# A nanobody against a Bacillus DUF3889 protein

The target is a DUF3889 domain-containing protein from an unclassified Bacillus.

Target sequence, possibly a single domain: MARNVEYEQRPAPAYAKWGRIAMQETKRKYPNAQIVDYLHVGRKENPKTTTETFKLWLKQAGREFGVYVTIKFDTKTEKLLQLTIKETNR

Starting nanobody, numbered sequentially along the chain: QVQLQESGGGLVQPGGSLRLSCAASGFTLRNYRMRWYRQAPGEEREFVAFIPADGPFTNYADSVKGRFTISRDNGKNTLYLQMNSLKPEDTAVYFCVATDSSSRSSWGQGTQVTVSS

Predicted structure:
């Protein structure tokens, strides 16, 4: 019944799970803001822990600002260890 | 030169549907973050939807969730906005926006959507 988007196969990037979490946690922290843009900034992998960093752009009551969402997890198990959200002015 | 051309706007009755297209030229849309914005007369431009350069998720303004769908066809270098269950308050000029990896944005000229009762 439901069809995939046609011929395009879109394997999820390794960071897609964490990007979704970044969006969800940002929406929780800023429930009255719209998330109007999203960027995966990068991945920093160490043997025991890995960090994924995202930048989201928010708009609330005419104010536009960005946040960096940093997610640290166990490299082997992918257990979430730490999530931080830090505001920027852009 | 980066150029975006919207099309597919027009006059439609409440409850109707339209599909907007945004044809990109001068660049490959595949690696761009794409968004739709709209602007009604006398109002500020308002976010409608985005689709990231990669990854499977999209995001929408609350006012259009469940009615509008953003998508892209990289083979046709085209962004789409499917608009269902249209309401008079959806009347606006709709703009597509392309943002590159350096966060530089380019805007189309817009296409008029009019939903009349």
């Amino acid at each position: 019944m439901a069809r995939n988007v046609e011929y395009e196969q879109r394997p999820a990037p390794a960071y897609a799970k964490w990007g979704r979490i970044a969006m969800q946690e940002t929406k929780r922290k800023y429930p009255n803001a719209q998330i109007v843009d999203y960027l995966h900034v990068g991945r920093k992998e160490n043997p025991k822990t890995t960090t994924e960093t995202f930048k989201l752009w928010l708009k609330q009551a005419g104010r536009e600002f960005g946040v960096y969402v940093t997610i640290k997890f166990d490299t082997k198990t992918e257990k979430l260890l730490q999530l931080t959200i830090k505001e920027t002015n852009r | 030169q980066v150029q975006l051309q919207e099309s597919g706007g027009g006059l439609v009755q409440p409850g109707g549907s339209l599909r907007l297209s945004c044809a990109a030229s001068g660049f490959t849309l595949r690696n761009y973050r794409m968004r739709w914005y709209r602007q009604a007369p006398g109002e500020e431009r308002e976010f409608v939807a985005f689709i990231p350069a990669d990854g499977p998720f999209t995001n929408y303004a609350d006012s259009v969730k469940g009615r509008f769908t953003i998508s892209r066809d990289n083979g046709k270098n085209t962004l789409y906005l499917q608009m269902n269950s249209l309401k008079p308050e959806d009347t606006a000029v709709y703009f597509c926006v392309a943002t590159d990896s350096s966060s530089r944005s380019s805007w189309g000229q817009g296409t008029q959507v009019t939903v009349s009762s």

All structures and binding effects described here are inferred by computation, and none has been observed in an experiment.

## 1. What does S103->G do in CDR3?

Predicted binding is essentially unchanged, and the starting nanobody remains the incumbent, the best design so far. Binder S103 only grazes target W57, and glycine, with no side chain, keeps no lasting contact with the target. That light touch seems to contribute little.

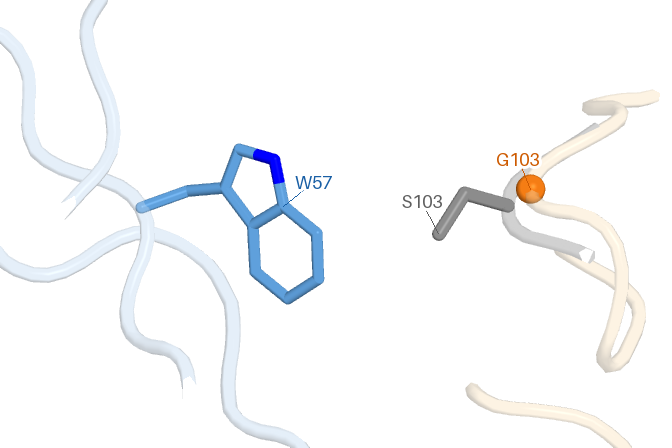
S103->G beside target W57, with the old side chain in gray, the new one in orange and target residues in blue. In every panel, a dashed line is a polar contact in that particular model; the discussion ignores those that don't recur across predictions.

## 2. How does D54->F fare in CDR2?

It comes out behind in the prediction and is dropped. Binder D54 rests against target P13 and hydrogen-bonds to target Y15. Phenylalanine gives up both interactions and merely brushes Y15. The site probably suits a small polar group better than a bulky hydrophobic ring.

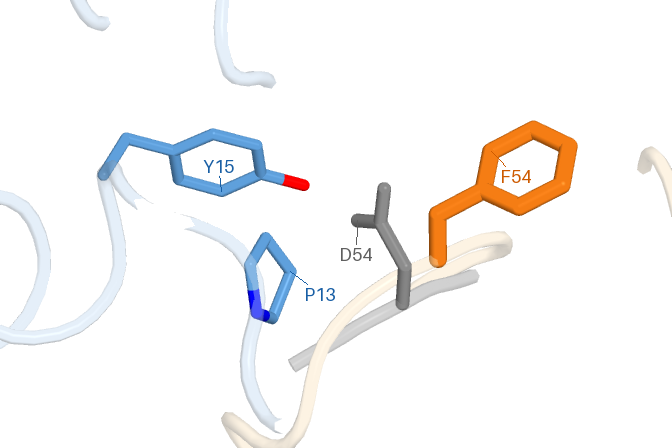
D54->F with target P13 and Y15.

## 3. What follows from R33->H in CDR1?

Predicted affinity is far lower, so the incumbent stays. Binder R33 lies against target D37, L39 and W57, forms a salt bridge with D37 and hydrogen-bonds to the backbone of Y38. With histidine, the nanobody cannot be placed reliably on the target. Being shorter and mostly uncharged, histidine probably cannot supply arginine's combination of reach and charge.

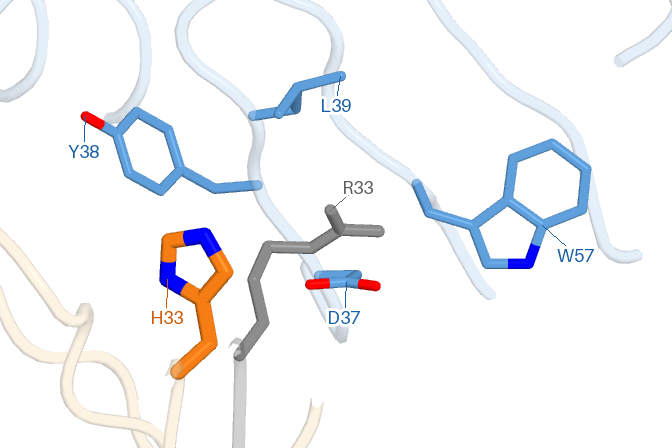
R33->H with target D37, Y38, L39 and W57.

## 4. How does the complex respond to F50->R?

This CDR2 mutation is computed to be strongly unfavorable and is not kept. The ring of binder F50 covers target M23, on a helix, and the strand residues I35, V36, D37 and Y38. The arginine design has no dependable binding geometry. A likely reason is that a flexible, charged side chain is a poor substitute for a flat ring on this largely nonpolar patch.

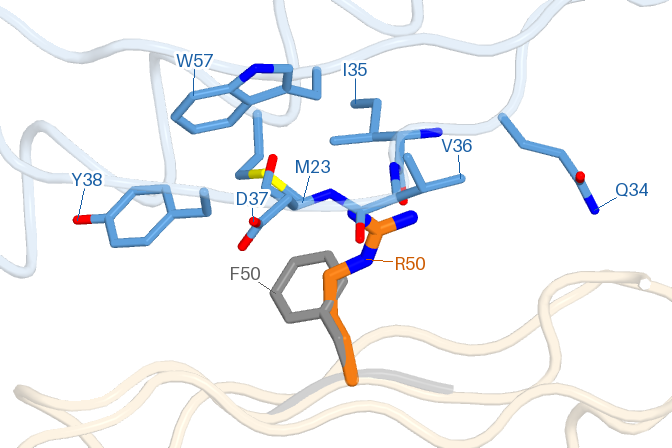
F50->R, laid onto the earlier design's pose, with target M23, the stretch from Q34 to Y38, and W57.

## 5. What do R33->L/G55->K do together?

Predicted binding is reduced, and neither mutation is carried forward. Binder L33 touches target Y38 but loses arginine's salt bridge, hydrogen bond and packing against D37, L39 and W57. Binder R35 also stops packing against D37.

In CDR2, K55 reaches target Y7, where glycine only skimmed target P13, and the backbone of binder P56 gains a hydrogen bond to target R20. The losses around D37 plausibly outweigh these gains, although the two mutations cannot be judged separately.

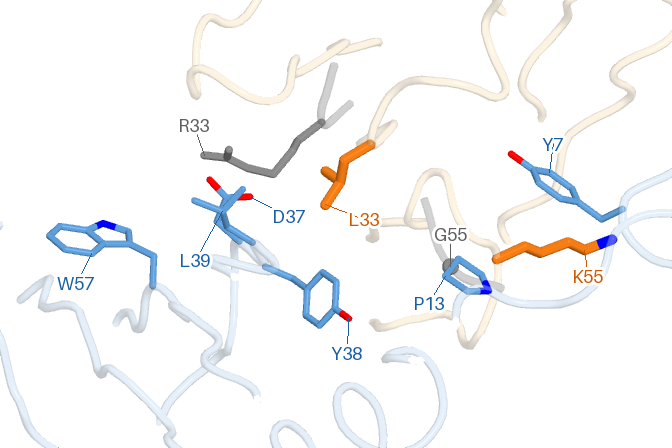
R33->L/G55->K with target Y7, P13, D37, Y38, L39 and W57.

## 6. What is the effect of S101->R in CDR3?

The design comes out ahead in the prediction and becomes the incumbent. Binder S101 has no persistent contact with the target, whereas the much longer arginine reaches L39, H40 and V41 on the target strand. It may help by extending the interface along that strand, though contacts this light explain the gain only in part.

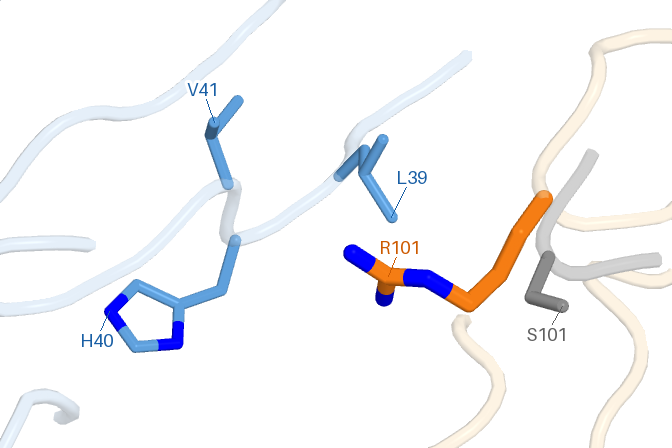
S101->R with target L39, H40 and V41.

## 7. How does F50->N compare with the incumbent?

It falls far behind in the prediction, and F50 is retained. With asparagine in place of the ring that spans target M23 and I35 through Y38, no trustworthy arrangement of the complex emerges. A small neutral amide does not stand in for phenylalanine any more than arginine does, which suggests that the patch needs broad hydrophobic cover.

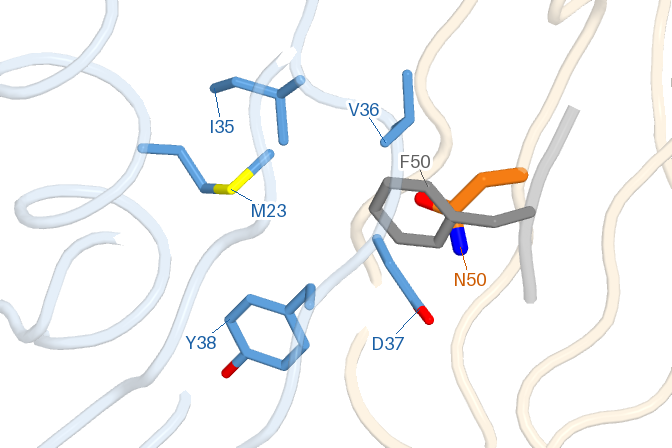
F50->N with target M23, I35, V36, D37 and Y38.

## 8. What happens with P52->N/G55->H in CDR2?

Predicted affinity is about the same, and the incumbent stands. Binder N52 sits against target Y38 just as proline does. H55 adds contact with target P13, where the incumbent's glycine makes nothing lasting. The loop seems to tolerate this pair, although opposing effects could be cancelling.

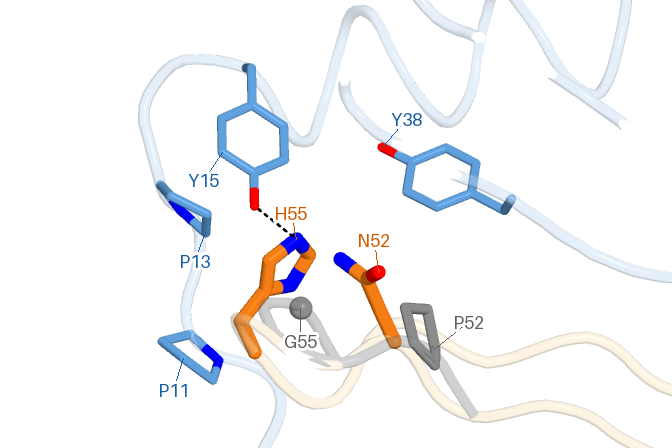
P52->N/G55->H with target P11, P13, Y15 and Y38.

## 9. Where does S103->Q leave the design?

Predicted binding is greatly reduced, so the serine stays. Binder Q103 packs against target W57, which serine hardly reaches. A closer contact would ordinarily look useful, and the contacts do not account for this result.

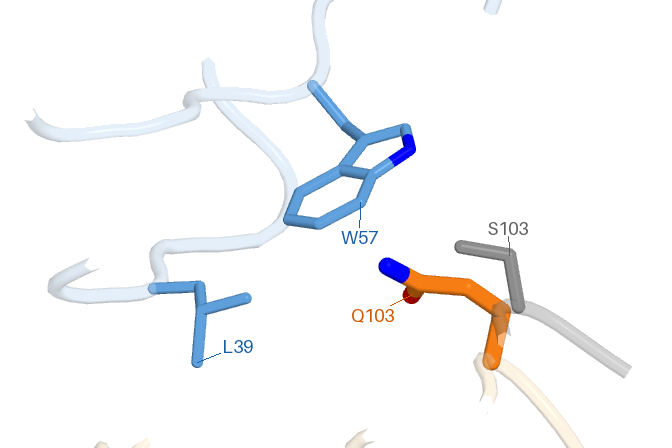
S103->Q with target L39 and W57.

## 10. What comes of F50->S/G55->T?

The pair is computed to be highly unfavorable and is set aside. Binder S50 hydrogen-bonds to the backbone of target V36 but gives up the ring's wide contact with M23 and the strand. T55 gains contact with target P13.

The nanobody also shifts. Its R33 loses packing with target L39, its R35 loses packing with D37, and its N59 trades packing on M23 for I35. Given the other substitutions at position 50, the missing ring is the likelier cause, but a role for T55 cannot be excluded.

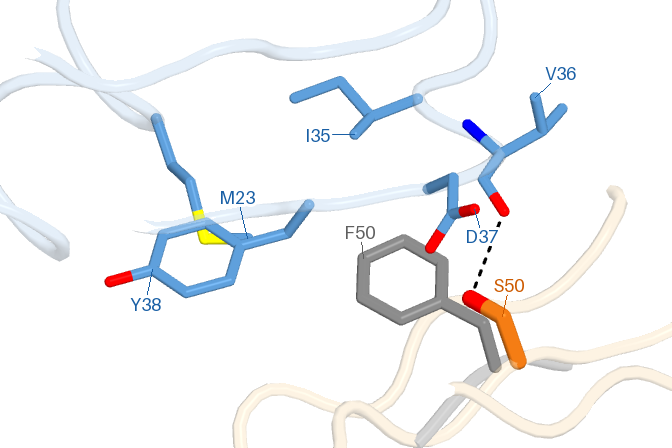
The F50->S mutation with target M23, I35, V36, D37 and Y38.

## 11. How do D54->F/R101->L perform as a pair?

Predicted affinity is much lower, and both mutations are discarded. In the incumbent, binder D54 lies against target Y15 and hydrogen-bonds to it through both side chain and backbone, while R101 lightly meets target L39, H40 and V41. With hydrophobic residues at both positions, the modelled placement becomes unreliable. D54->F is already unfavorable alone, and losing R101 may add to the cost.

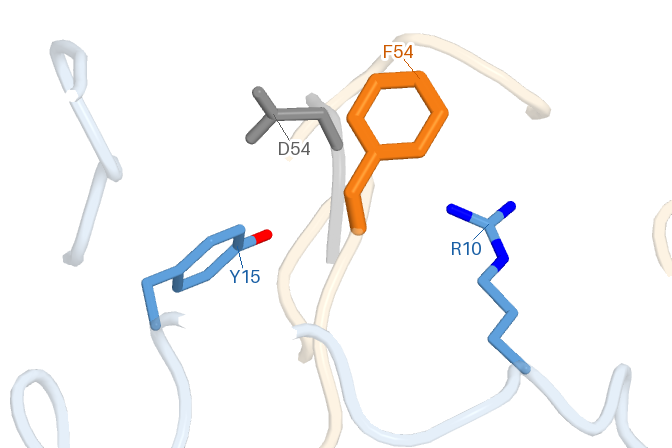
The D54->F mutation with target R10 and Y15.

## 12. What is the result of P52->V/F57->L in CDR2?

Predicted binding is improved, and this design takes over as the incumbent, with R101 retained. Binder V52 keeps proline's contact with target Y38. At binder position 57, phenylalanine touches target G19, R20 and Y38, whereas leucine touches R20, M23 and Y38.

Both new side chains are hydrophobic. Leucine may fit more neatly between the target's helix and strand, or removing proline may let the loop settle. Neither mutation is tested alone, so the gain belongs to the pair.

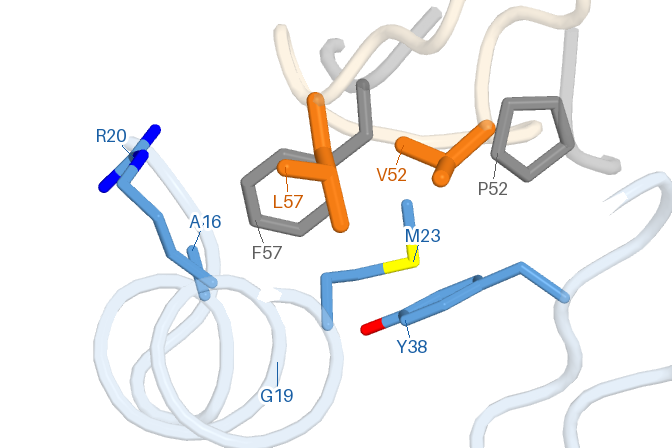
P52->V/F57->L with target A16, G19, R20, M23 and Y38.

## 13. What does P56->S bring to CDR2?

The mutation is computed to be favorable and is carried into a new incumbent. Binder P56 only brushes target A12, whereas S56 hydrogen-bonds through its backbone to target R20. The nanobody shifts, bringing its framework residue F47 against target Q34 and its D54 against target P13, while D54 loses its hydrogen bond to Y15.

Since the new bond uses the backbone, the benefit may come from freeing the loop of proline's constraint. The Y15 hydrogen bond is apparently dispensable in this arrangement.

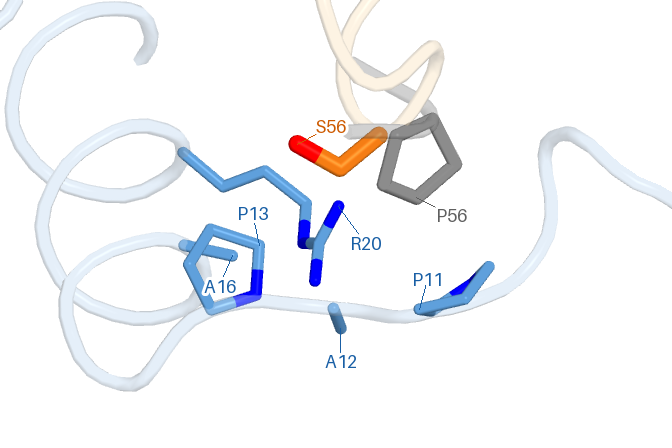
P56->S with target P11, A12, P13, A16 and R20.

## 14. How does N59->W play out in CDR2?

The design comes out about level in the prediction, so N59 stays. Binder N59 touches target M23 and hydrogen-bonds to the backbone of I35. Tryptophan loses that bond but spreads over M23, K27 and I35. Elsewhere, binder D62 gains a salt bridge with target K27, and binder F50 loses contact with I35. The gains and losses appear to balance.

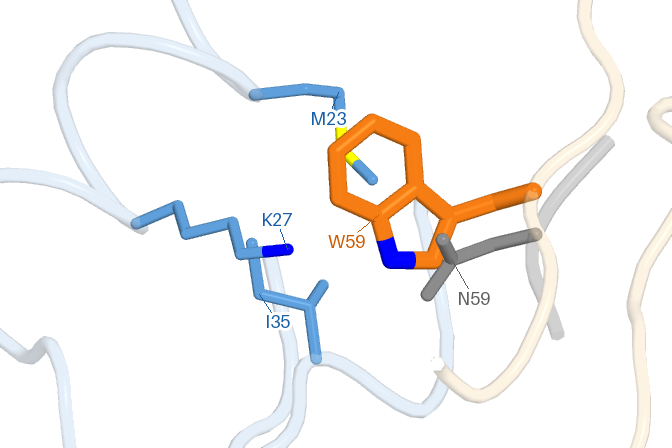
N59->W with target M23, K27 and I35.

## 15. What does R30->S do in CDR1?

Predicted affinity scarcely moves, and the mutation is not adopted. Neither arginine nor serine holds a contact with the target from this position, which probably explains the tolerance. The nanobody does shift, and its F47 leaves target Q34 at no evident cost.

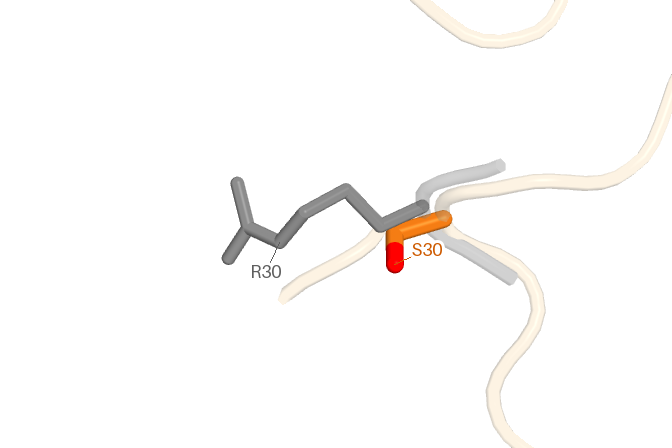
R30->S, with no target residue close enough to be drawn.

## 16. How does S103->N fare?

Predicted binding is effectively unchanged, leaving the incumbent in place. Binder N103 makes fuller contact with target W57 than serine does, while binder F47 loses target Q34. Glutamine also reaches W57, in an earlier background, yet is computed to be strongly unfavorable. Its extra length might matter, but contact with W57 does not distinguish the two.

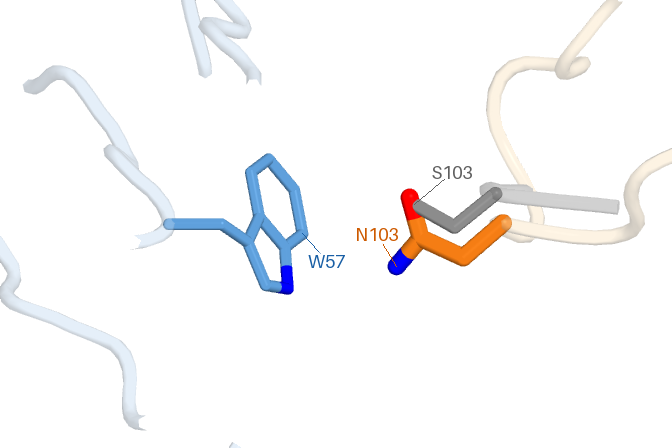
S103->N with target W57.

## 17. What follows from T99->S in CDR3?

The mutation is computed to be roughly neutral, and T99 is kept. Serine retains the hydroxyl, drops a methyl group and skims target D37 just as threonine does. Binder R35 loses its hydrogen bond to the backbone of target V36, apparently without much penalty.

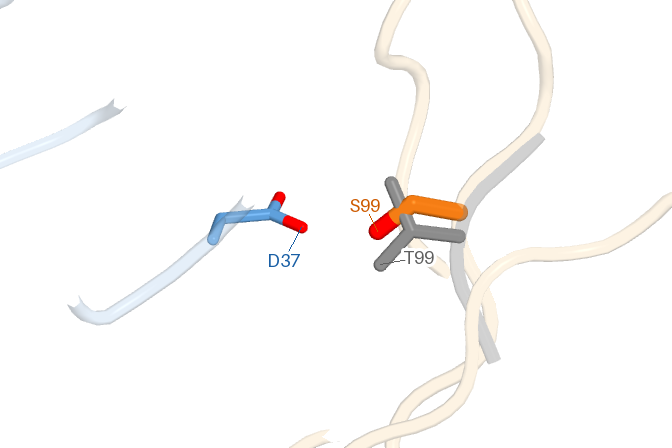
T99->S with target D37.

## 18. What do D54->L/T99->N do in combination?

The design comes out far behind in the prediction and is not retained. Direct contacts hardly change: binder L54 rests against target P13 as aspartate does, and N99 grazes target D37 as threonine does. Binder R35, however, loses the salt bridge it makes with D37 in the incumbent.

Asparagine might disturb that charge pair, and leucine again places a hydrophobic group at position 54. Either could contribute, and this design cannot tell them apart.

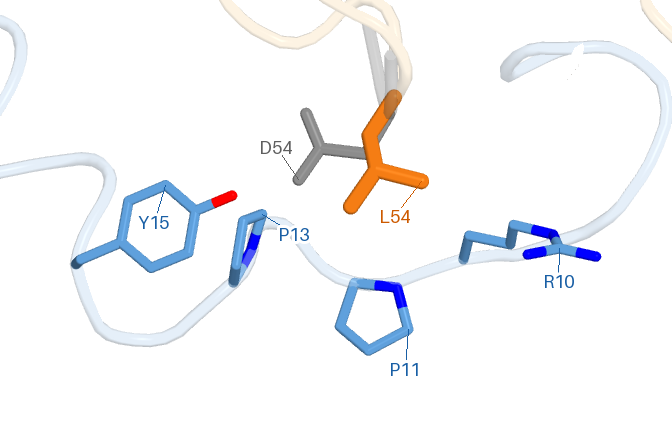
The D54->L mutation with target R10, P11, P13 and Y15.

## 19. What is the effect of R33->N?

Predicted affinity is sharply lower, and the incumbent holds. Binder N33 hydrogen-bonds to target D37 and to the backbone of Y38, but lacks arginine's salt bridge and its packing against D37, L39 and W57. Binder F47 also loses target Q34.

New links from binder D54 to target Y15 and from binder D62 to target K27 do not compensate. Hydrogen bonding alone seems insufficient at position 33, where length and positive charge probably both count.

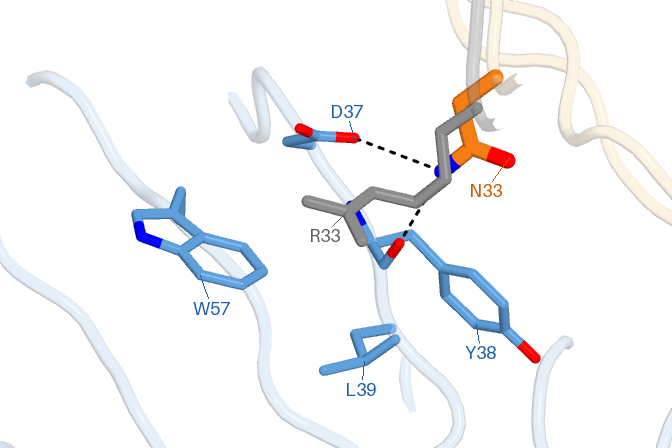
R33->N with target D37, Y38, L39 and W57.

## What does this target want from a binder?

The best design overall is design 13, which carries P52->V/P56->S/F57->L/S101->R. Its predicted affinity is far higher than that of the starting nanobody, and its interface is modelled with confidence.

Final sequence: QVQLQESGGGLVQPGGSLRLSCAASGFTLRNYRMRWYRQAPGEEREFVAFIVADGSLTNYADSVKGRFTISRDNGKNTLYLQMNSLKPEDTAVYFCVATDRSSRSSWGQGTQVTVSS

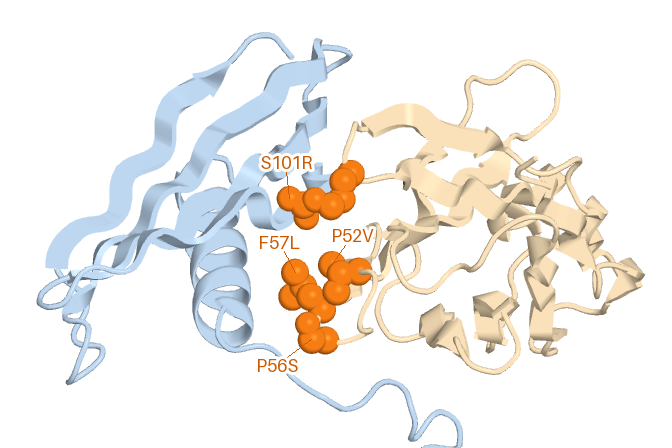
The whole final complex, with the target in pale blue, the binder in pale orange and the side chains that differ from the start as orange spheres.

Above all, the predictions favor arginine at binder position 33 and phenylalanine at 50, both facing the target strand around D37. R33 combines a salt bridge to D37, a hydrogen bond to the Y38 backbone and packing against L39 and W57. F50 covers the mostly nonpolar surface from M23 across to Y38. Every design that replaces either one comes out behind. Binder R35 also forms a salt bridge with D37, and framework residues F47 and E44 meet target Q34/V36 and K59 respectively, though none of these three is mutated.

In the rest of CDR2, the predictions favor valine at 52 paired with leucine at 57, both against target Y38, with leucine also reaching M23. They favor serine over proline at 56, where the backbone bonds to target R20, and keeping aspartate at 54 beside target P13. In CDR3 they favor arginine at 101, which hydrogen-bonds to the backbone of target H40 in the final model.

The predictions argue against shorter or uncharged residues at 33, polar or charged ones at 50, large hydrophobic ones at 54 and glutamine at 103. Serine at 30 or 99, tryptophan at 59, and glycine or asparagine at 103 are tolerated without a computed gain. Added contact at these outer positions does not by itself improve predicted binding.